Client: The target is a reactive intermediate/imine deaminase from unclassified Betaproteobacteria.

Target sequence: MIPVDPHTGERLHGTLTSEAHVIFGNLKLLLEAAGSSLDRLVQVHALIYDSIEYDVLNRVYRQYVANGPPARTVWSAQIEAGFKVQLDVIAAA

Starting nanobody, numbered sequentially like the target: QVQLVESGGGLVQAGGSLRLSCAASGFTISTDRVYWYRQAPGKEREWVAAIDASGDYTEYADSVKGRFTISRDNAKNTVYLQMNSLKPEDTAVYYCYVQSNGAYWGQGTQVTVSA

A model of the two together, with the target as the first chain:
């Protein structure tokens, strides 16, 4: 998932912090609509545009994923459209 | 019905100030992170500032840092953007955005900064 408006697909670029908050807000809405929640995450794959921002990712991440954290892998790579962060997740139903 | 309404835009000379408001109705924004975005003609929408539910954590785009201040008054269900030392480059439509029980935008308020 990249930081977009879930209704229009409009790109919401910003800092890694801003983008991560948008992604987690969208994930929360998506999971709740499917009868799940952020508390039911099993696996998280995170892409960040630069590994120097690993601690920035973690600061946002722990605001949303506090108890019983999922398995997580973090890579650094060039992301679509120049986004700074991308999250792909698996959650239990 | 959930609604966000921006106000406070206008025409101002460079170096001037404006205060934008984003008033929420149909829900209480006190538990929500709130963002300001802006969009200049022919450009993509650009993030400007964000504020956490408590008001204790704020973040700004580099282009506005030190000139703009985001704040909130949860009793009035309103978020503010104080814009000082305005530049012609700040000319845009300014939008507030919230992720609550859905993703919601305001209609936008025009800010025009003349040389």
């Amino acid at each position: 998932m990249i930081p977009v408006d879930p209704h229009t697909g409009e790109r919401l670029h910003g800092t890694l912090t801003s983008e991560a908050h948008v992604i987690f807000g969208n994930l929360k809405l998506l999971l709740e609509a499917a009868g799940s929640s952020l508390d039911r995450l099993v696996q998280v794959h995170a892409l960040i545009y630069d590994s120097i921002e690993y601690d920035v990712l973690n600061r946002v991440y722990r605001q949303y994923v506090a108890n019983g954290p999922p398995a997580r892998t973090v890579w650094s790579a060039q992301i679509e459209a120049g986004f700074k962060v991308q999250l792909d997740v698996i959650a239990a139903a | 019905q959930v609604q966000l309404v921006e106000s406070g835009g206008g025409l101002v000379q460079a170096g001037g100030s404006l205060r934008l408001s984003c008033a929420a109705s149909g829900f209480t924004i006190s538990t929500d992170r709130v963002y300001w975005y802006r969009q200049a003609p022919g450009k993509e929408r650009e993030w400007v500032a964000a504020i956490d539910a408590s008001g204790d954590y704020t973040e700004y785009a580099d282009s506005v840092k030190g000139r703009f201040t985001i704040s909130r008054d949860n009793a009035k269900n309103t978020v503010y953007l104080q814009m000082n030392s305005l530049k012609p480059e700040d000319t845009a439509v300014y939008y507030c955005y919230v992720q609550s029980n859905g993703a919601y935008w305001g209609q936008g308020t025009q800010v025009t900064v003349s040389a």

Consultant: All structures here, and all verdicts on whether binding rises, falls or holds, are computed rather than measured.

Client: What does R33Y do in the binder's CDR1?

Consultant: Predicted affinity decreases sharply. R33 lies against the target's helical H21, and with tyrosine the complex cannot be modelled reliably. A rigid ring may fit poorly where a long, flexible, charged side chain sits. The starting design remains the running best.

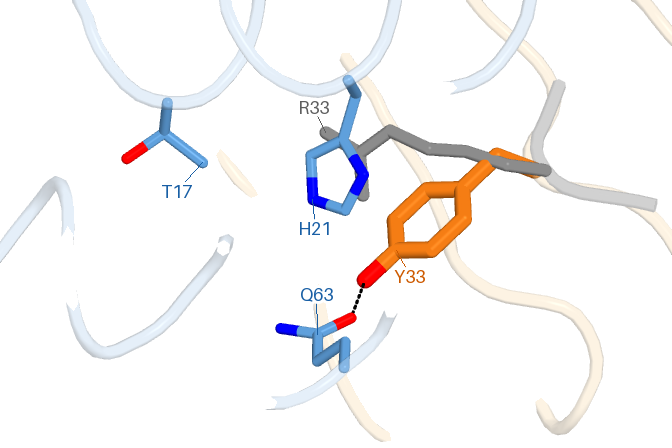
R33Y near target T17, H21 and Q63, with the old side chain gray, the new one orange and target residues blue. Only one of the repeated predictions is pictured each time, with dashes for its possible hydrogen bonds; the text goes by what most predictions agree on, which may be fewer bonds.

Client: And A103L, in CDR3?

Consultant: Predicted affinity is essentially unchanged. Alanine rests on P6 in a target loop, and leucine also reaches the target's L29. There seems to be room for it, but the added contact brings no clear benefit, so it is not kept.

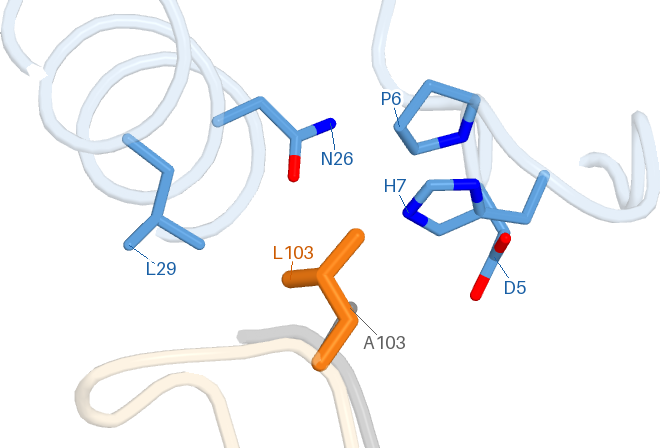
A103L beside target P6, H7 and L29.

Client: What about Q99N with S100F, both in CDR3?

Consultant: This candidate is expected to be a stronger binder. The shorter N99 gives up glutamine's packing on target V22, but still lies against G25 and hydrogen-bonds to N26 and the V22 backbone. Where S100 only grazed target L29, F100 packs against K28 and hydrogen-bonds to it through its own backbone. The binder's Y35 also gains contact with H21.

A compact amide and a ring against lysine's hydrocarbon stretch may both suit this helix, though their contributions cannot be separated. Both mutations enter the running best.

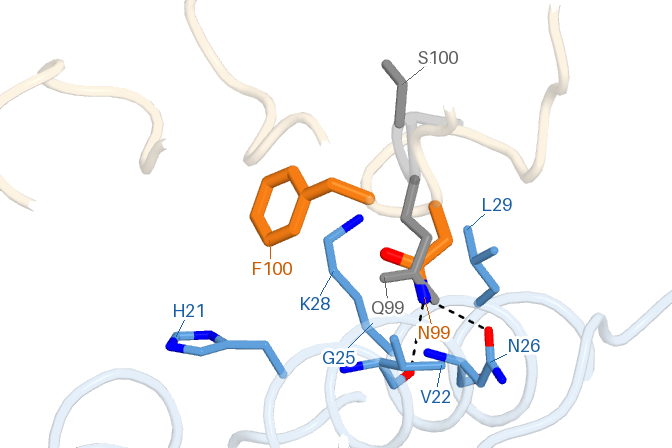
Q99N and S100F along target V22, G25, N26 and K28.

Client: How does Y35R fare in CDR1?

Consultant: The predicted effect is strongly negative. In the running best, Y35 covers target H21 and V22 and hydrogen-bonds to the V22 backbone. Arginine yields no dependable binding pose, perhaps because a flexible, charged chain is a poor substitute for a ring on this partly nonpolar surface.

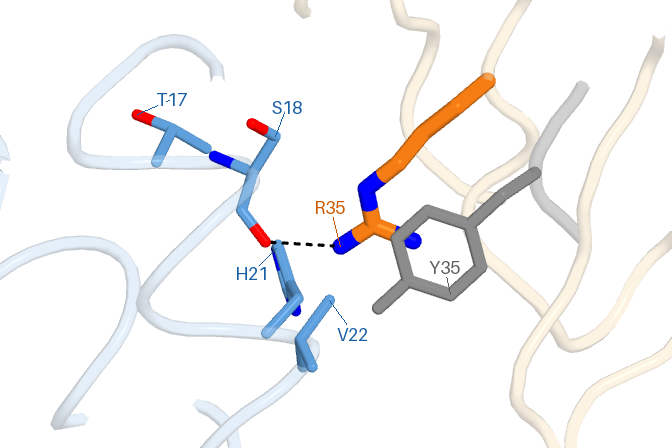
Y35R facing target S18, H21 and V22.

Client: Suppose CDR3 takes Y97H and A103H together.

Consultant: The predicted effect is neutral. H97 only brushes target L12, on which tyrosine packed, while H103 extends from P6 to H7, N26 and L29. The binder's framework R45 loses its salt bridge to E10. Gains and losses may cancel, and the running best stands.

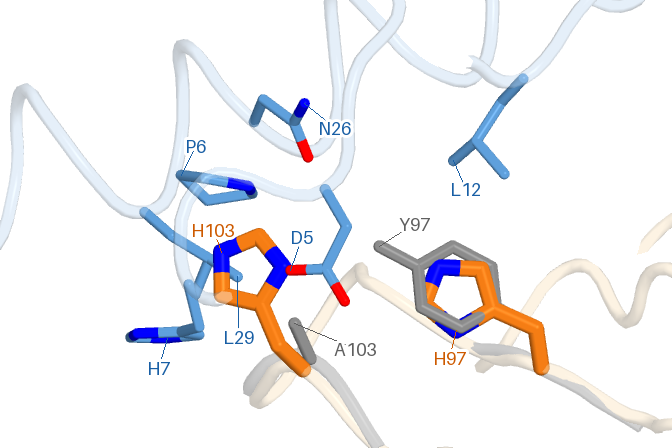
Y97H and A103H near target P6, H7, L12, N26 and L29.

Client: What happens with Y35L plus N99S?

Consultant: A much weaker binder is expected. L35 contacts target S18 instead of H21 and V22, and has no hydroxyl for the backbone hydrogen bond. S99 merely skims H21, V22 and G25, without asparagine's bonds to V22 and N26. Both side chains probably fall short of the helix, but I cannot divide the loss between them.

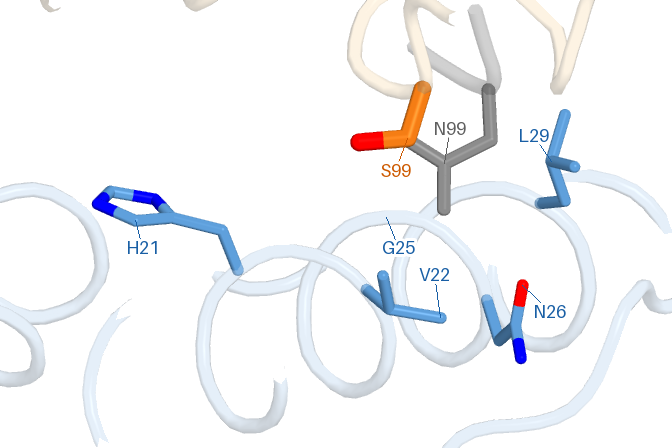
N99S beside target H21, V22, G25 and N26.

Client: How about R33K in CDR1 with G102A in CDR3?

Consultant: Predicted affinity decreases steeply. R33 packed on target H21 and G102 lightly touched L29, whereas the variant has no trustworthy pose. Lysine keeps the charge but lacks arginine's flat guanidinium group, and alanine restricts a backbone that glycine leaves flexible. Either could be responsible.

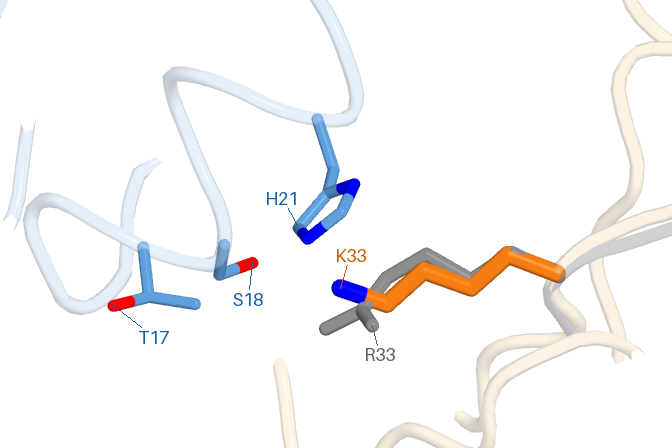
R33K, laid onto the earlier design's pose, near target T17, S18 and H21.

Client: And R33I together with N101R, in CDR3?

Consultant: The predicted effect is negative. I33 still packs on target H21, and the binder's Y35 gains a hydrogen bond to that residue's backbone. R101 only grazes L29, while asparagine grazed K28 as well. Touching H21 may not be all that arginine does at 33, or a positive charge near K28 may be unwelcome. The contacts do not settle it.

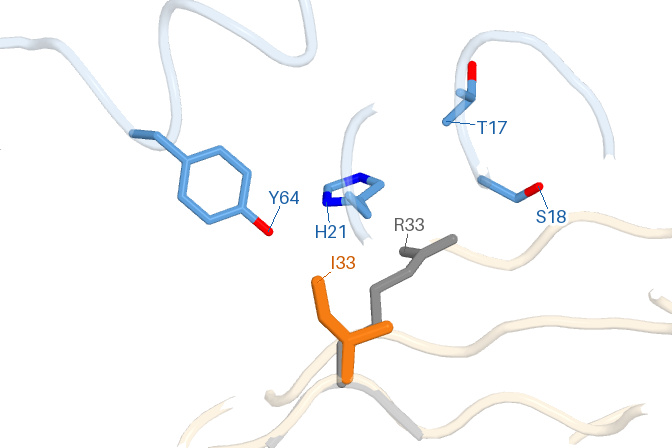
R33I near target T17, S18, H21 and Y64.

Client: What does Y97V do?

Consultant: It is expected to be a far weaker binder. Y97 lies on the target's loop residue L12, and no convincing complex emerges with valine. Although hydrophobic, valine is short and branched, and probably cannot fill the space a ring occupies.

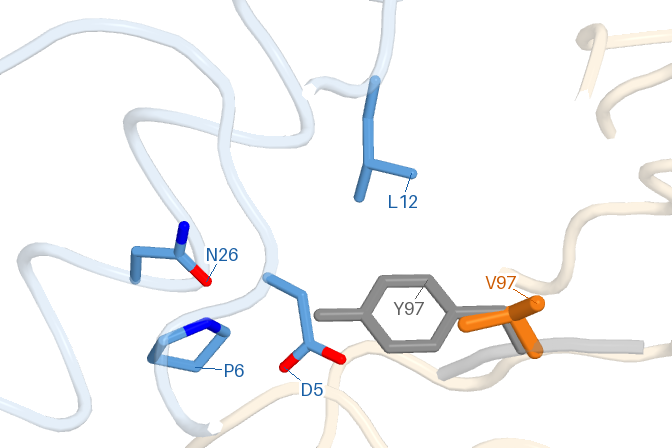
Y97V, laid onto the earlier design's pose, near target D5, P6, L12 and N26.

Client: What about N99T?

Consultant: Predicted affinity decreases greatly, and the pose becomes uncertain. Asparagine sits against target G25 while bonding to N26 and the V22 backbone. Threonine's hydroxyl presumably cannot match the reach and geometry of an amide, which both glutamine and asparagine supply.

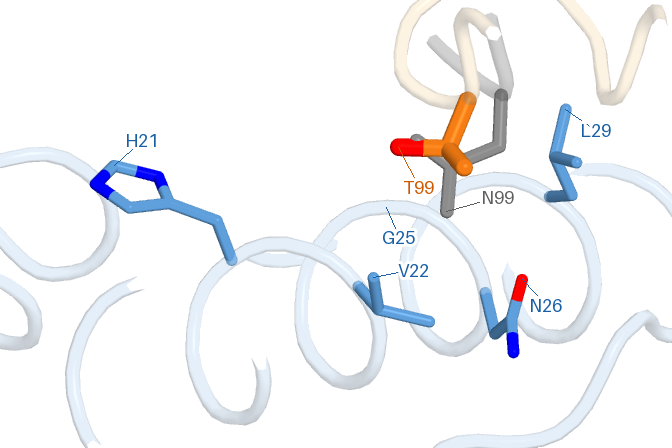
N99T opposite target V22, G25 and N26.

Client: Take R33L combined with N99P.

Consultant: The predicted effect is heavily negative. No reliable arrangement replaces R33's contact with target H21 or N99's with V22, G25 and N26. Neither new side chain can hydrogen-bond, and proline also constrains the CDR3 backbone, so either mutation could be the cause.

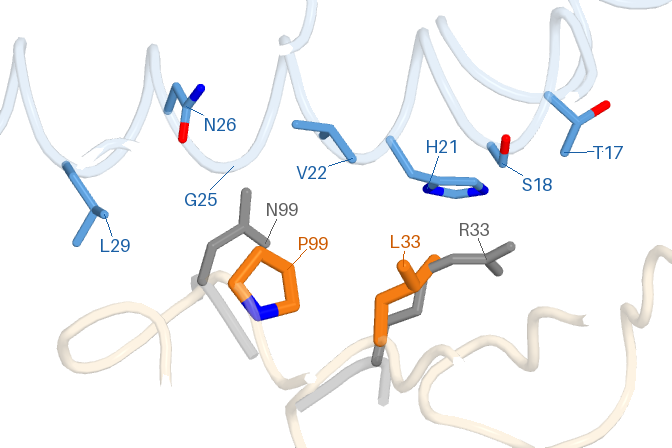
R33L and N99P near target H21, V22, G25 and N26.

Client: How do F100L and G102Q fare?

Consultant: This pair is expected to bind much more weakly. F100 held target K28 and G102 just reached L29, but the variant cannot be placed with confidence. Losing the ring may matter, as may putting a side chain on glycine; this candidate cannot distinguish the two.

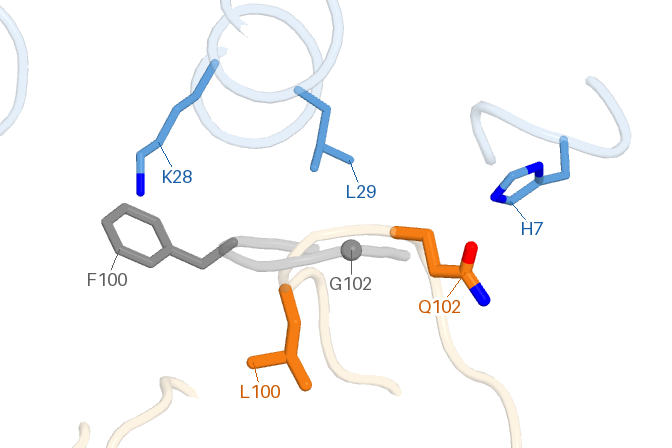
F100L and G102Q near target H7, K28 and L29.

Client: And R33Y with F100S?

Consultant: There is a large decrease in predicted affinity. The residues that packed on target H21 and K28 are both replaced, and no credible pose remains. R33Y alone had a similar predicted effect on the starting design, so this says little about returning to serine at 100.

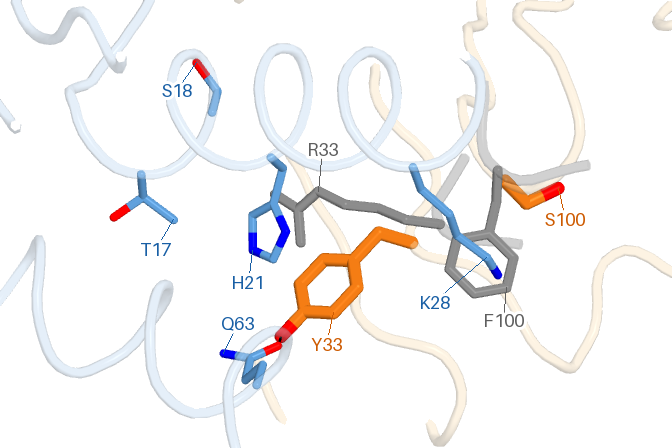
R33Y and F100S near target H21, K28 and Q63.

Client: What does N101W do on its own?

Consultant: A weaker binder is expected. Asparagine lightly touches target K28 and L29, and tryptophan, for all its size, only skims L29. The large ring apparently finds no surface to settle on, though these faint contacts do not fully explain the loss.

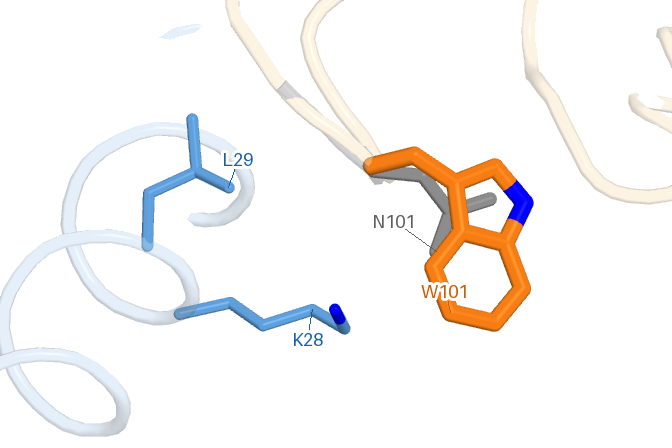
N101W beside target K28 and L29.

Client: What about Y97F?

Consultant: Predicted affinity increases. Phenylalanine packs on target L12 just as tyrosine does, so the contacts show no obvious cause. Removing the hydroxyl plausibly leaves a better match for a nonpolar neighbour while preserving the ring that valine lacked. F97 joins N99 and F100 in the running best.

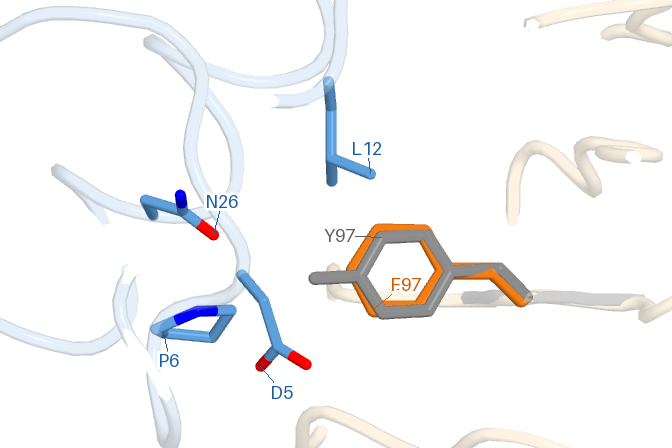
Y97F near target D5, P6, L12 and N26.

Client: How does G102I with A103I compare?

Consultant: The predicted effect is negative. Like glycine, I102 hardly touches target L29. I103 packs on P6, H7 and L29, but the backbone hydrogen bond that A103 makes to H7 in the running best is gone, and framework W105 stops packing on D5. Adjacent branched residues may distort the loop enough to outweigh the added contact.

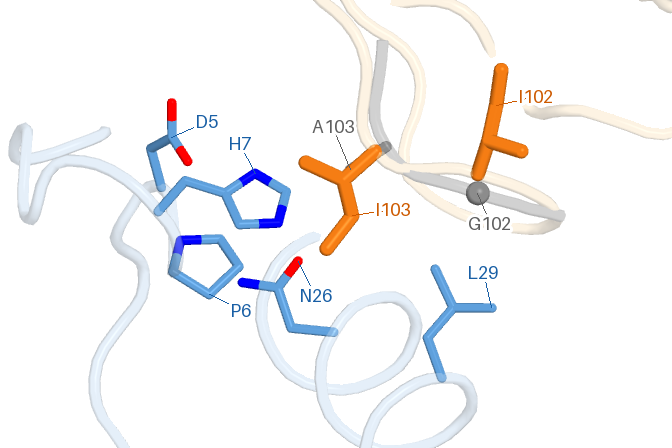
G102I and A103I near target D5, P6, H7 and L29.

Client: What does R33Y do on the present running best?

Consultant: Again a far weaker binder is expected. Arginine's contact with target H21 gives way to an unreliable pose. The mutations adopted in CDR3 do not appear to make tyrosine any more acceptable here.

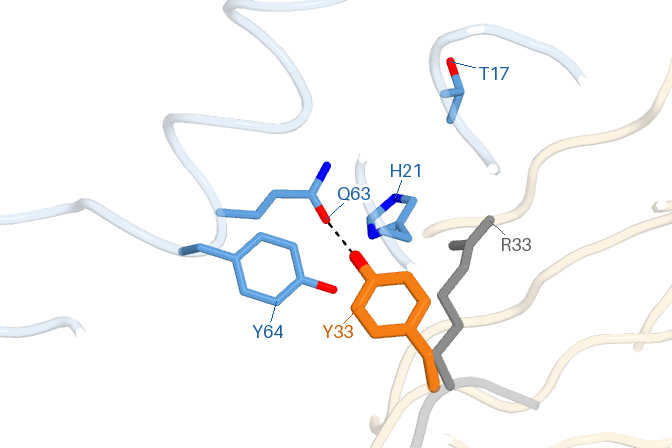
R33Y near target T17, H21, Q63 and Y64.

Client: And Y57H, in CDR2?

Consultant: Predicted affinity decreases drastically. Y57 has no consistent contact with the target, yet histidine leaves the complex poorly defined. The contacts do not explain this; tyrosine might help support the binder's own loop.

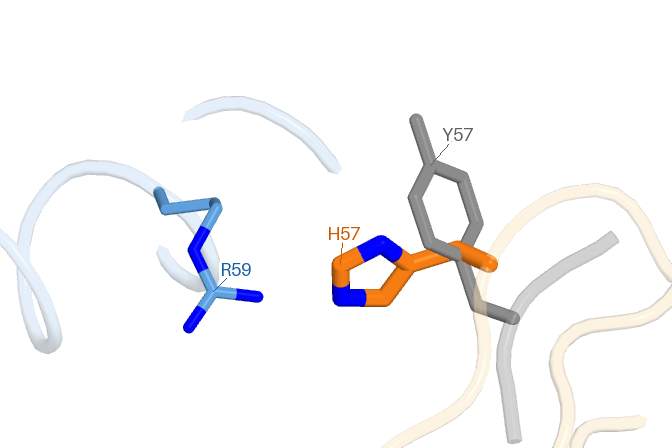
Y57H with target R59.

Client: What happens with N101T and A103L together?

Consultant: The predicted effect is positive. T101 grazes target L29 and no longer K28. L103 packs on P6 without alanine's backbone hydrogen bond to H7. Elsewhere, the binder's F100 gains contact with target Y64, while W105 loses its packing on D5.

A small shift in CDR3 may seat the F100 ring better. A103L alone was neutral in the predictions, but on the starting design, so neither mutation can take sole credit here. Both are kept.

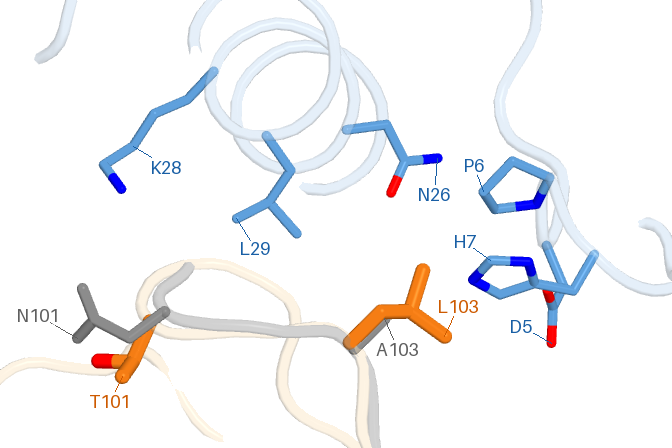
N101T and A103L near target P6, H7, K28 and L29.

Client: Which design is best overall?

Consultant: That one, with Y97F, Q99N, S100F, N101T and A103L. It is expected to be a much stronger binder than the start, and its interface is modelled with confidence.

Final sequence: QVQLVESGGGLVQAGGSLRLSCAASGFTISTDRVYWYRQAPGKEREWVAAIDASGDYTEYADSVKGRFTISRDNAKNTVYLQMNSLKPEDTAVYYCFVNFTGLYWGQGTQVTVSA

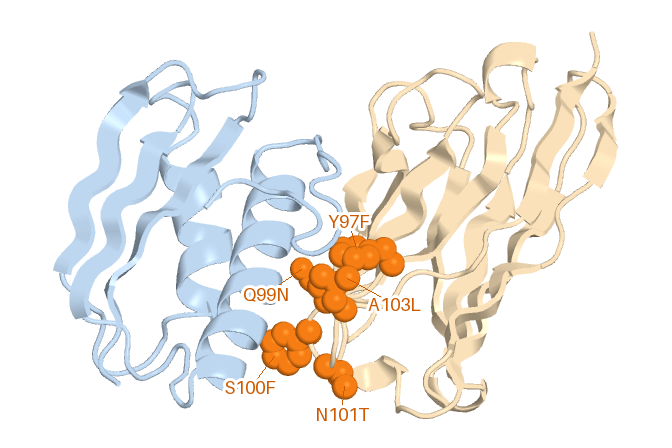
The whole final complex, with the target pale blue, the binder pale orange and the side chains that differ from the start as orange spheres.

Client: So what does this target want from a binder?

Consultant: Along the target's helix, the predictions favor arginine at binder position 33 against H21, and tyrosine at 35 covering H21 and V22 with a hydrogen bond to the V22 backbone. They favor an amide at 99, bonding to N26 and the V22 backbone. The best design pairs asparagine there with phenylalanine at 100, against K28 and Y64.

At the target's loop, they favor a nonpolar ring at binder position 97 on L12, which framework Y37 and W105 also contact. W105 hydrogen-bonds to D5, R45 lies against E10, W47 covers G14, T15 and S18, and CDR2's E59 hydrogen-bonds to T15. These framework residues and E59 were never varied, so their preferences are untested.

Position 103, over P6, appears to accept several side chains, while the predictions lean toward a small residue at 101 and glycine at 102, though 102 was only changed in pairs. They disfavor replacing R33 or Y35, losing the ring at 97 or the amide at 99, adding bulk at 101, and putting histidine at 57. Extra contacts alone are no assurance of higher predicted affinity.